Q: What is the target?

A: It is a DUF934 domain-containing protein from an unclassified Rhodoblastus, or possibly one domain of it. The site is a mostly helical surface with adjoining loops, where arginines and an aspartate lie among hydrophobic side chains. All structures and binding outcomes here come from computer prediction, with nothing measured experimentally.

Q: The binder is a 71-residue minibinder, and each variant is compared with the parent, the best design so far.

Target: MLLLDRQGEKVDSFAHLQDGEKIAGKTPIVPLAALEAELAVQGGAPLGVLVENNVRTAELEPYFGTLALIAIRFPSAADGRGFSLARQLREHGFTGLLRASGPLFSDQFPQALACGFDEVEIPDASAARQPVEHWLAARNRITLAYQHEHGLGESILDLRRARTLEKNLNGAKNV

Starting binder: QKFDFDIDFEGYDEEFVYNRAYNILDLFGVPATDENLEKMMKFLLKLYETEEYTFESHEKAEDFAKELAKQ

Co-folded model of the target and the binder:
Amino acid sequence: MLLLDRQGEKVDSFAHLQDGEKIAGKTPIVPLAALEAELAVQGGAPLGVLVENNVRTAELEPYFGTLALIAIRFPSAADGRGFSLARQLREHGFTGLLRASGPLFSDQFPQALACGFDEVEIPDASAARQPVEHWLAARNRITLAYQHEHGLGESILDLRRARTLEKNLNGAKNV
Amino acid sequence: QKFDFDIDFEGYDEEFVYNRAYNILDLFGVPATDENLEKMMKFLLKLYETEEYTFESHEKAEDFAKELAKQ
Repeated sequence: MLLLDRQGEKVDSFAHLQDGEKIAGKTPIVPLAALEAELAVQGGAPLGVLVENNVRTAELEPYFGTLALIAIRFPSAADGRGFSLARQLREHGFTGLLRASGPLFSDQFPQALACGFDEVEIPDASAARQPVEHWLAARNRITLAYQHEHGLGESILDLRRARTLEKNLNGAKNV
Repeated sequence: QKFDFDIDFEGYDEEFVYNRAYNILDLFGVPATDENLEKMMKFLLKLYETEEYTFESHEKAEDFAKELAKQ
């Protein structure tokens, strides 16, 4: 797995369970179905959760104060539901680490960051064909466009709609 | 209704498709005109319908963006 944030490649302090077992020296990431049981035994230790992209924010809100990490599974780069979920989690007050986990492409890094993801976790087969430099270059081109945006969840489409409204308000078309 | 494009998004989120089309065009220096965006979004939607978005799918999307640059 390749792990990236805004600064580039990083060492992962978390680990998904492997065959139901925790990895020594790592903070566990457990599936949502195991979350309540794990909270009962962790005694306040840091914990991450892995969720599917169709989970409702209400299912997670009770845990916002205790979770160190929410990882949202991306089954495919064609499935945009994880971006919407991330935006909703931030809007509803989650301030911990938010991770996109799956076979994303580097062109999607700016959208992930704009939706409130801190990190992307990429399978080795996908990462091998996408150097870290491509992710950072994509970030740089779009991040400059976002410097004047102030809210999480604003998008390039929102900016287009705002510009269309301004154009329509500023006058009629010349003939 | 508010959307300028004649596109059937087939249940995909408009914002997801639009933003990805914009980002791919921008990465290849292709002007994000309404014509180019509409073409790119339709192409992406076709790729999403038929198979999982693989590296082969992504290469087709990049090649399509490059062809738009020649227009």

What does Glu15Tyr/His58Leu do to the binder?

A: Binder Glu15, in the first helix, forms a salt bridge with target Arg87, hydrogen-bonds to Ser155 and touches Leu157, close to the like-charged Asp158. His58, in the third helix, rests on target Phe105. Predicted affinity decreases sharply, and no reliable bound arrangement emerges. Losing the charge pair may contribute, but the mutations cannot be separated.

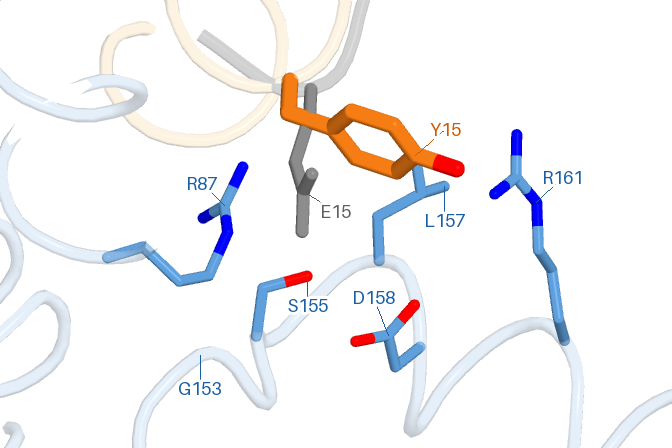
Glu15Tyr overlaid on the parent's pose near target Arg87, Ser155 and Leu157, with the old side chain gray, the new one orange and target residues blue. Dashes in these pictures mark polar contacts in a single prediction; the description keeps to bonds found in a majority of the models.

Q: What about Glu15Asp/Glu52Arg?

A: Binder Glu15 pairs with target Arg87, while Glu52, in a loop, only grazes Ser76. The variant comes out far behind in the prediction and cannot be placed with confidence. Aspartate keeps the charge with less reach, but the reversed charge at 52 could equally be responsible.

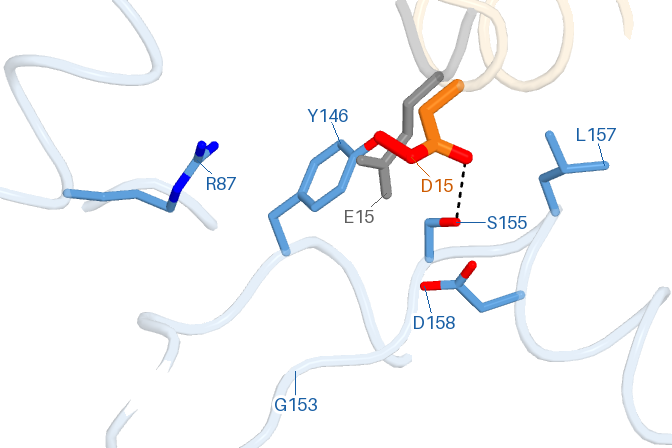
Glu15Asp with target Arg87, Ser155, Leu157 and Asp158.

Q: And Asp34Leu/His58Phe?

A: Binder Asp34, in the second helix, forms a salt bridge with target Arg160, and His58 meets Phe105. The pair is predicted to weaken binding greatly, leaving the pose uncertain. Leucine cannot balance an arginine's charge, and phenylalanine lacks histidine's polar nitrogens; either could matter.

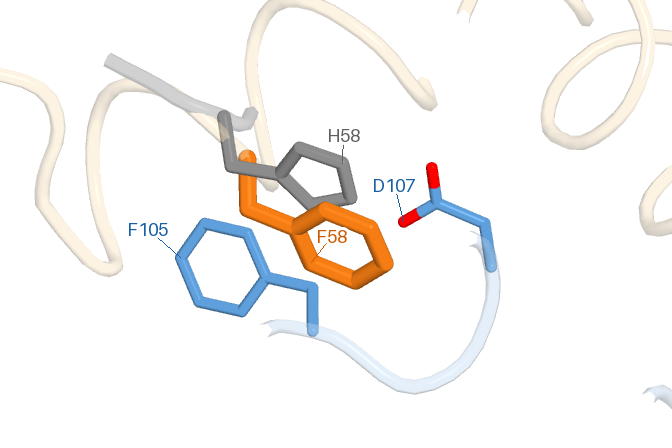
His58Phe with target Phe105 and Asp107.

Q: How does Asp4Asn fare?

A: Binder Asp4, in the opening loop, also pairs with target Arg160. Predicted affinity decreases. Asn4 holds no lasting contact, and binder Phe5, Glu14 and Glu15 lose their links to target Arg160, Arg161 and Ser155, respectively. Since the shape hardly changes, the charge probably helps hold this end in place.

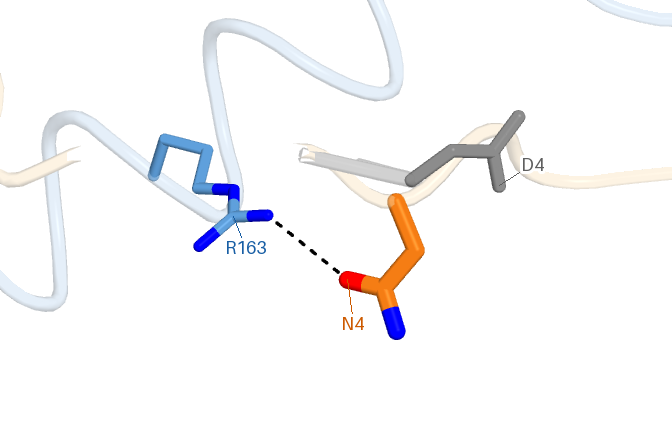
Asp4Asn near target Arg163, with the parent overlaid on the variant's pose.

Q: What happens with Glu15Met/Tyr53Arg/Phe55Tyr?

A: Besides Glu15, this changes binder Tyr53, a loop residue against target Ala77, Ala78 and Phe105, and third-helix Phe55, against Phe105, Ser126, Arg129 and Gln130. The variant falls far behind in the prediction, with no dependable pose. It removes a salt bridge and puts a charge on a hydrophobic patch, so several causes are plausible.

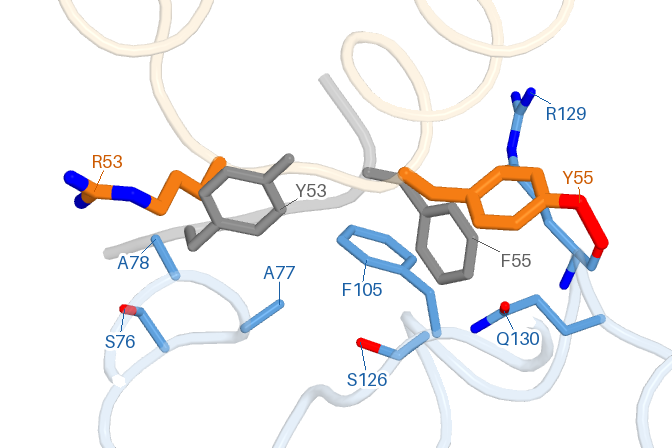
Phe55Tyr and Tyr53Arg with target Ala77, Ala78, Phe105 and Arg129.

Q: And Phe16Gln/Arg20Met, both in the first helix?

A: Binder Phe16 lies against target Ala78, Gly80 and Phe83. Arg20 pairs with Asp107, hydrogen-bonds to the Ala77 backbone and touches Gln108. Predicted affinity drops steeply, and the binder's position becomes unclear. Methionine can make neither of arginine's polar links, a possible cause that is not isolated here.

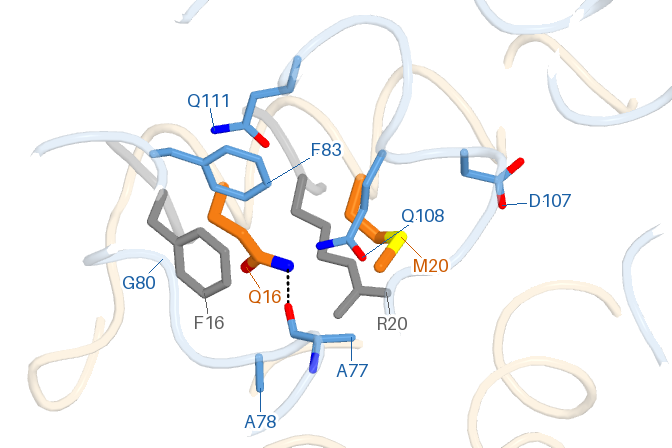
Phe16Gln and Arg20Met with target Ala78, Phe83, Asp107 and Gln108.

Q: What does Tyr48Arg do?

A: Binder Tyr48, in the second helix, leans on target Ala78. This mutation alone is predicted to weaken binding severely, and no trustworthy pose remains. A flexible, charged chain probably covers alanine poorly, though the ring may also support the binder's fold.

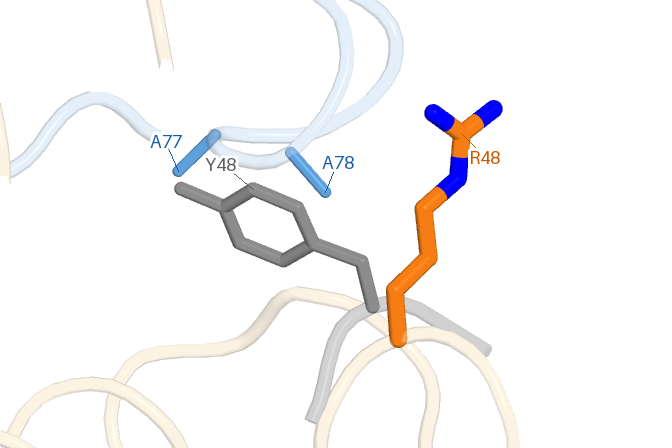
Tyr48Arg overlaid on the parent's pose beside target Ala77 and Ala78.

Q: How about Tyr12Pro/Glu15Leu?

A: Binder Tyr12, in the loop before the first helix, brushes target Ala78, and Glu15 pairs with Arg87. The prediction puts this variant far behind, without a settled binding mode. Proline may distort the loop, or leucine may sit poorly among charged neighbors.

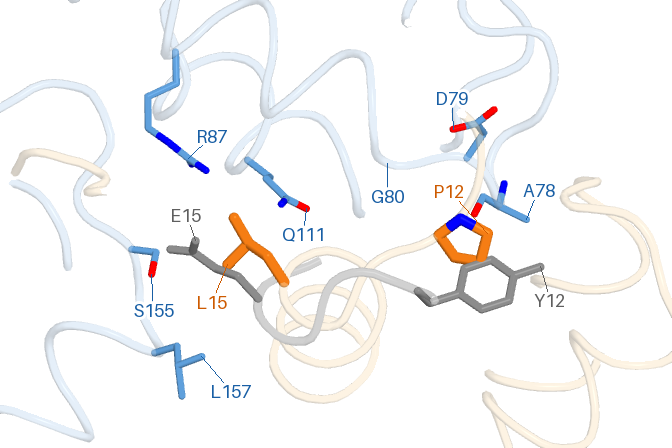
Glu15Leu and Tyr12Pro overlaid on the parent's pose near target Ala78, Arg87 and Leu157.

Q: And Tyr12Arg/Glu15Gln/Tyr53Thr?

A: The binder's two tyrosines flank target Ala78, with Tyr53 also reaching Ala77 and Phe105, while Glu15 meets Arg87. Predicted affinity decreases greatly, and the pose is again unresolved. Two rings and an acid disappear together, so none can be singled out.

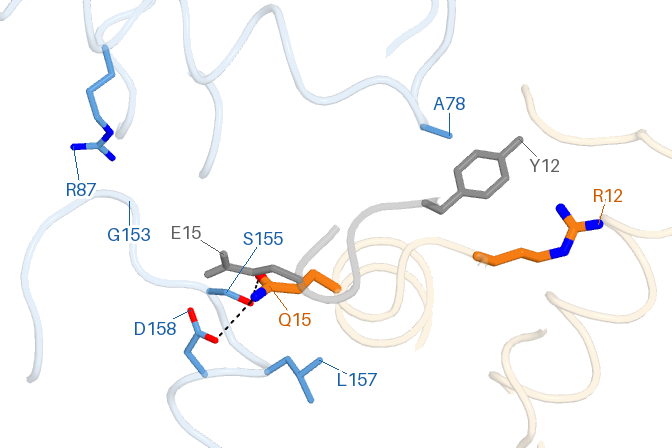
Glu15Gln and Tyr12Arg with target Ala78, Arg87 and Leu157.

Q: What comes of Leu27Trp?

A: Binder Leu27, late in the first helix, contacts target Asp107 and Ala138. Predicted affinity is essentially unchanged, so the starting design remains the parent. Tryptophan spreads over His134, Ala137, Ala138 and Arg141 but leaves Asp107, apparently an even trade.

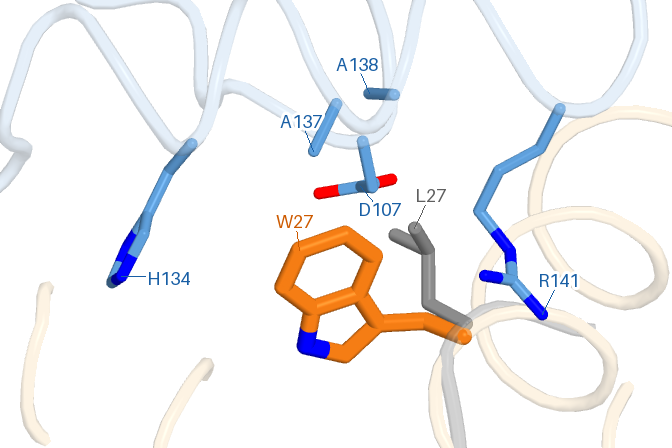
Leu27Trp with target Asp107, His134, Ala137, Ala138 and Arg141.

Q: What about Phe16Asn/Tyr18Phe/Phe55Asn?

A: Binder Phe16 covers target Ala78, Gly80 and Phe83; Tyr18 lies along Ile156, Leu157 and Arg160; and Phe55 spans Phe105, Ser126, Arg129 and Gln130. The combination is predicted to strengthen binding and becomes the parent. Asn16 hydrogen-bonds to Gln108 and the Ala77 backbone, Phe18 keeps Ile156 and Leu157, and Asn55 bonds to the Ala125 backbone while touching Arg129. Short amides may suit these exposed backbone groups better than rings, though the credit is shared.

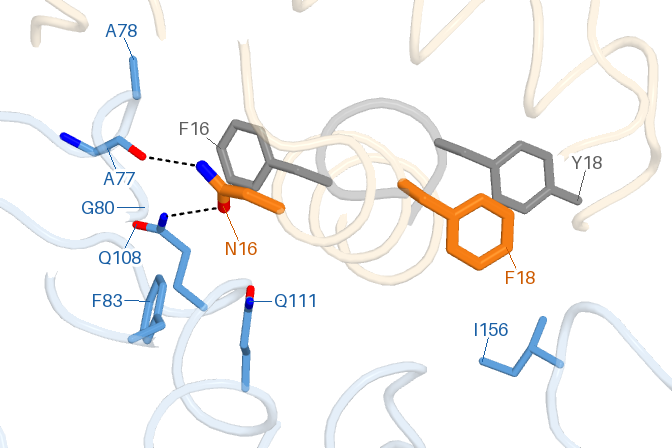
Phe16Asn and Tyr18Phe with target Ala77, Phe83, Gln108 and Ile156.

Q: And Asn19Gln/Asp26Ala?

A: In this parent, binder Asn19 skims target Gln111, and Asp26 forms a salt bridge with Arg141. The variant comes out ahead in the prediction, and both mutations carry forward. Gln19 reaches Gln111 and Ile156, while Ala26 hydrogen-bonds to Arg141 through its backbone. The binder shifts, bringing its Asn16 against target Gly80 and its Asn23 against Ile142. Better seating, or alanine's preference for helices, may outweigh the lost salt bridge.

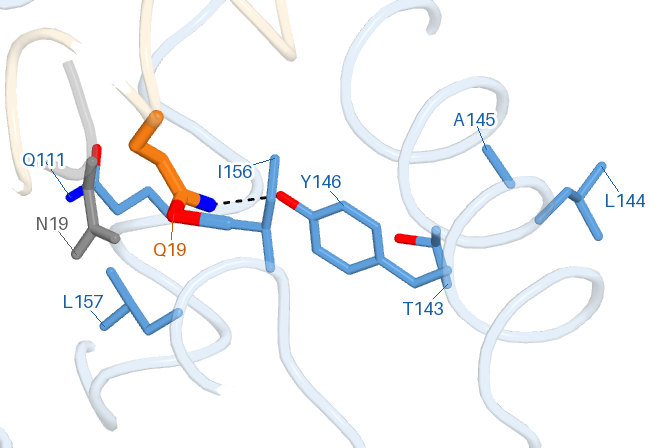
Asn19Gln with target Gln111, Tyr146, Ile156 and Leu157.

Q: How does Leu27Gln/Thr54Met turn out?

A: Binder Leu27 now touches target Asp107, Ala138 and Ile142, with a backbone bond to Arg141, and loop residue Thr54 grazes Phe105. Predicted affinity decreases markedly. Gln27 retains only Arg141, Met54 makes just glancing contact, and binder Tyr53 leaves Phe105. Since tryptophan is tolerated at 27, lost hydrophobic cover is a plausible cause, though Met54 may contribute.

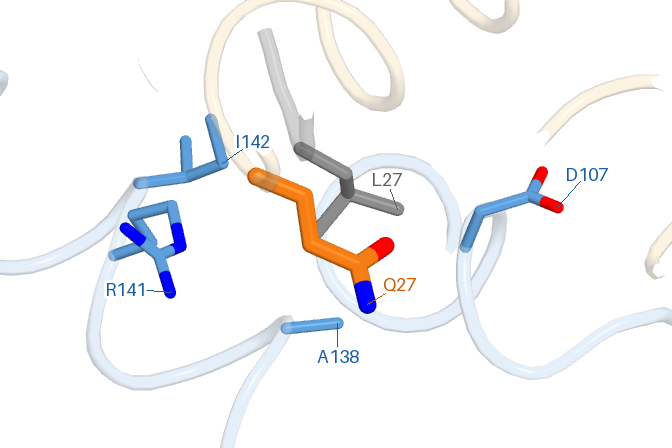
Leu27Gln with target Asp107, Ala138, Arg141 and Ile142.

Q: What does Gln19Asn/Glu49Lys do?

A: Binder Gln19 touches target Gln111 and Ile156, while second-helix Glu49 has no consistent target contact. Predicted affinity increases, making this the parent. The restored Asn19 keeps Gln111, and Lys49 also stays off the target. Elsewhere, binder Asp13 meets target Gly80, and Asn16 regains a hydrogen bond to Gln108 lost in the earlier shift. Glutamine at 19 thus seems dispensable, but the contacts do not show which mutation helps.

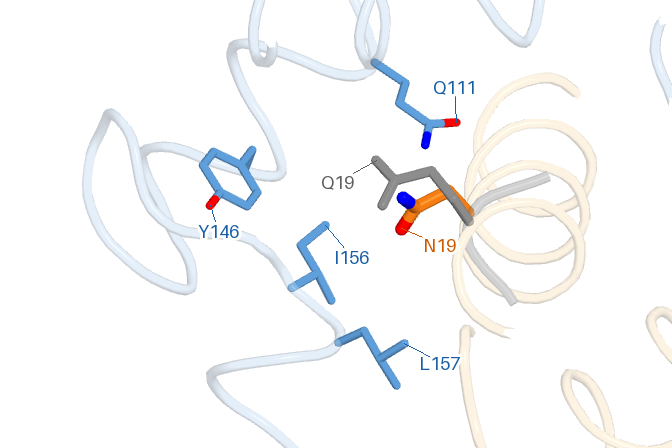
Gln19Asn with target Gln111, Tyr146, Ile156 and Leu157.

Q: And Asn55Tyr?

A: Binder Asn55 hydrogen-bonds to the backbone of target Ala125 and touches Arg129. The mutation is predicted to weaken binding substantially. Tyrosine keeps Arg129 but loses the hydrogen bond, and the binder moves, separating its Tyr12 from target Ala78 and its Asn23 from Ile142. This single change suggests that a compact hydrogen-bonding group fits here better than a ring.

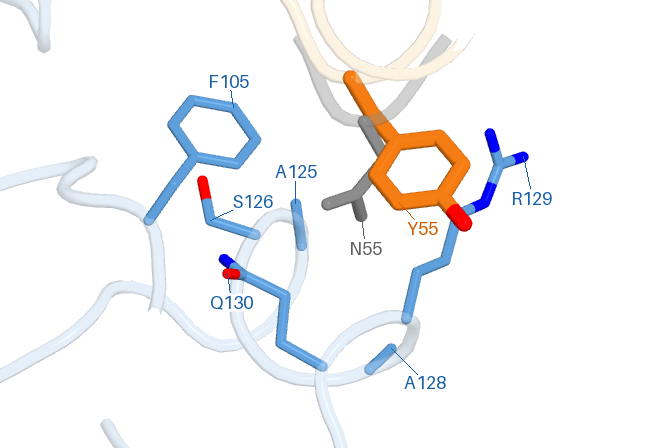
Asn55Tyr with target Phe105, Ala125, Ser126 and Arg129.

Q: What about Phe28Asn?

A: Binder Phe28, in the first helix, has no persistent target contact. The variant comes out ahead in the prediction and becomes the parent. Asn28 stays off the target too, but binder Asn19 gains a hydrogen bond to target Gln111, and Leu27 settles against Arg141. The effect appears indirect, perhaps through how the helix sits.

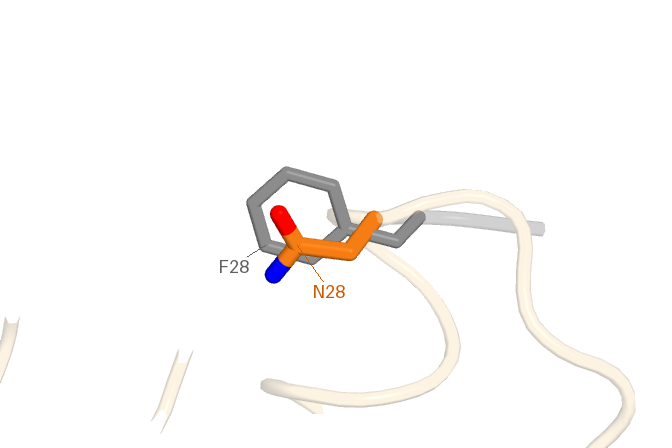
Phe28Asn, with no target residue close enough to draw.

Q: What happens with Phe3Leu/Glu15Pro?

A: Binder Phe3, in the opening loop, lacks a regular contact in this parent, while Glu15 pairs with target Arg87 and touches Leu157. Predicted affinity stays about level, and the parent is kept. Leu3 reaches Arg160 and Arg161, and Pro15 only brushes Gln111 and Leu157. The Arg87 salt bridge is therefore not essential in this setting, perhaps because Leu3 compensates and proline can fit near a helix's start.

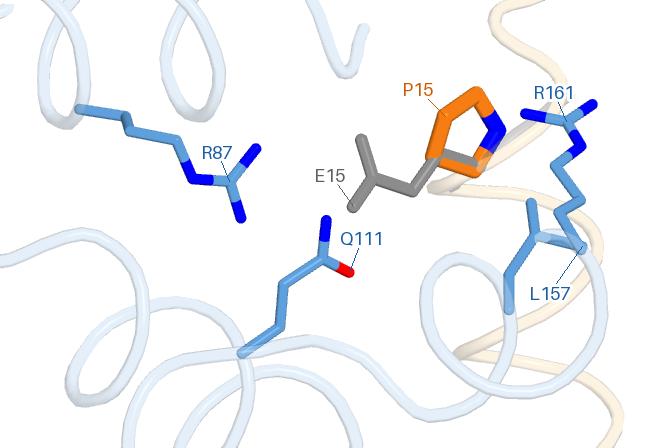
Glu15Pro with target Arg87, Gln111, Leu157 and Arg161.

Q: And Tyr12Val/Asp13Ser/Asn55Val?

A: Binder Tyr12 rests on target Ala78, Asp13 on Gly80, and Asn55 bonds to the Ala125 backbone. The variant comes out behind in the prediction. Val12 scarcely reaches Ala78, Ser13 loses contact, and binder Asn16 loses its bond to Gln108. Val55 touches Phe105, Ser126 and Arg129, but its side chain cannot hydrogen-bond. That fits the tyrosine result, although the loop mutations may matter as much.

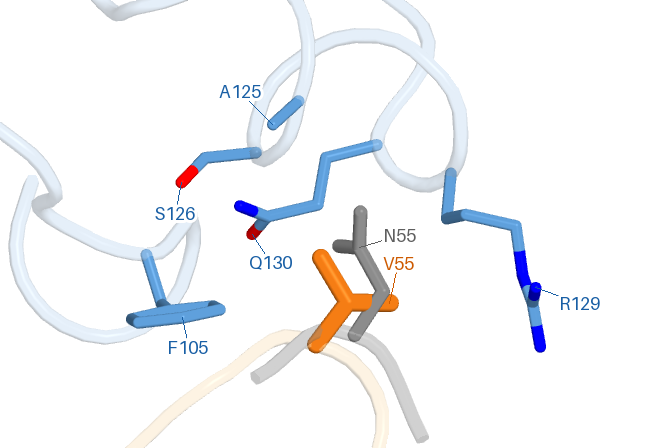
Asn55Val with target Phe105, Ala125, Ser126 and Arg129.

Q: Which design is best overall?

A: The one that adds Phe28Asn. It carries Phe16Asn/Tyr18Phe/Asp26Ala/Phe28Asn/Glu49Lys/Phe55Asn, comes out far ahead of the start in the prediction, and has a confidently modelled interface.

Final binder: QKFDFDIDFEGYDEENVFNRAYNILALNGVPATDENLEKMMKFLLKLYKTEEYTNESHEKAEDFAKELAKQ

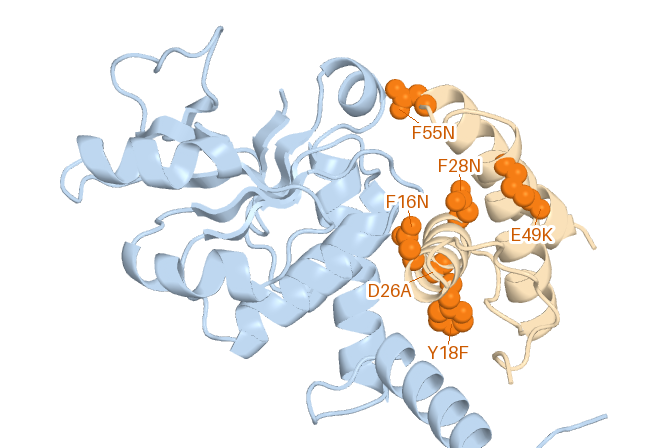
The final complex, with the target pale blue, the binder pale orange and side chains that differ from the start as orange spheres.

Q: What does this target want from a binder?

A: The predictions favor a first helix combining short hydrogen-bonding side chains with hydrophobic ones. Binder Asn16 engages the target's Ala77 and Ala78 backbone and Gln108, Asn19 engages Gln111, and Asn23 the Asp107 backbone. Phe18 and Tyr22 cover target Leu157 and Ile156, and position 27 takes leucine or tryptophan against Ala138 and Arg141. Beyond that helix, the predictions favor rings at binder positions 48, 53 and 58, against target Ala78 and Phe105, and asparagine at 55 for the Ala125 backbone.

Complementary charges complete the modelled interface: binder Arg20 with target Asp107, Asp34 with Arg160, Glu56 and Glu59 with Arg129, and Glu15 with Arg87. Not every pair is needed, since Asp26 and Glu15 can each be replaced alongside another mutation.

The clearest changes to avoid, each predicted to weaken binding on its own, are arginine at binder position 48, tyrosine in place of Asn55 and, at least in the starting design, asparagine in place of Asp4. Glutamine at 27 and loss of Arg20, Asp34, Tyr53 or His58 are also suspect, though seen only in combination.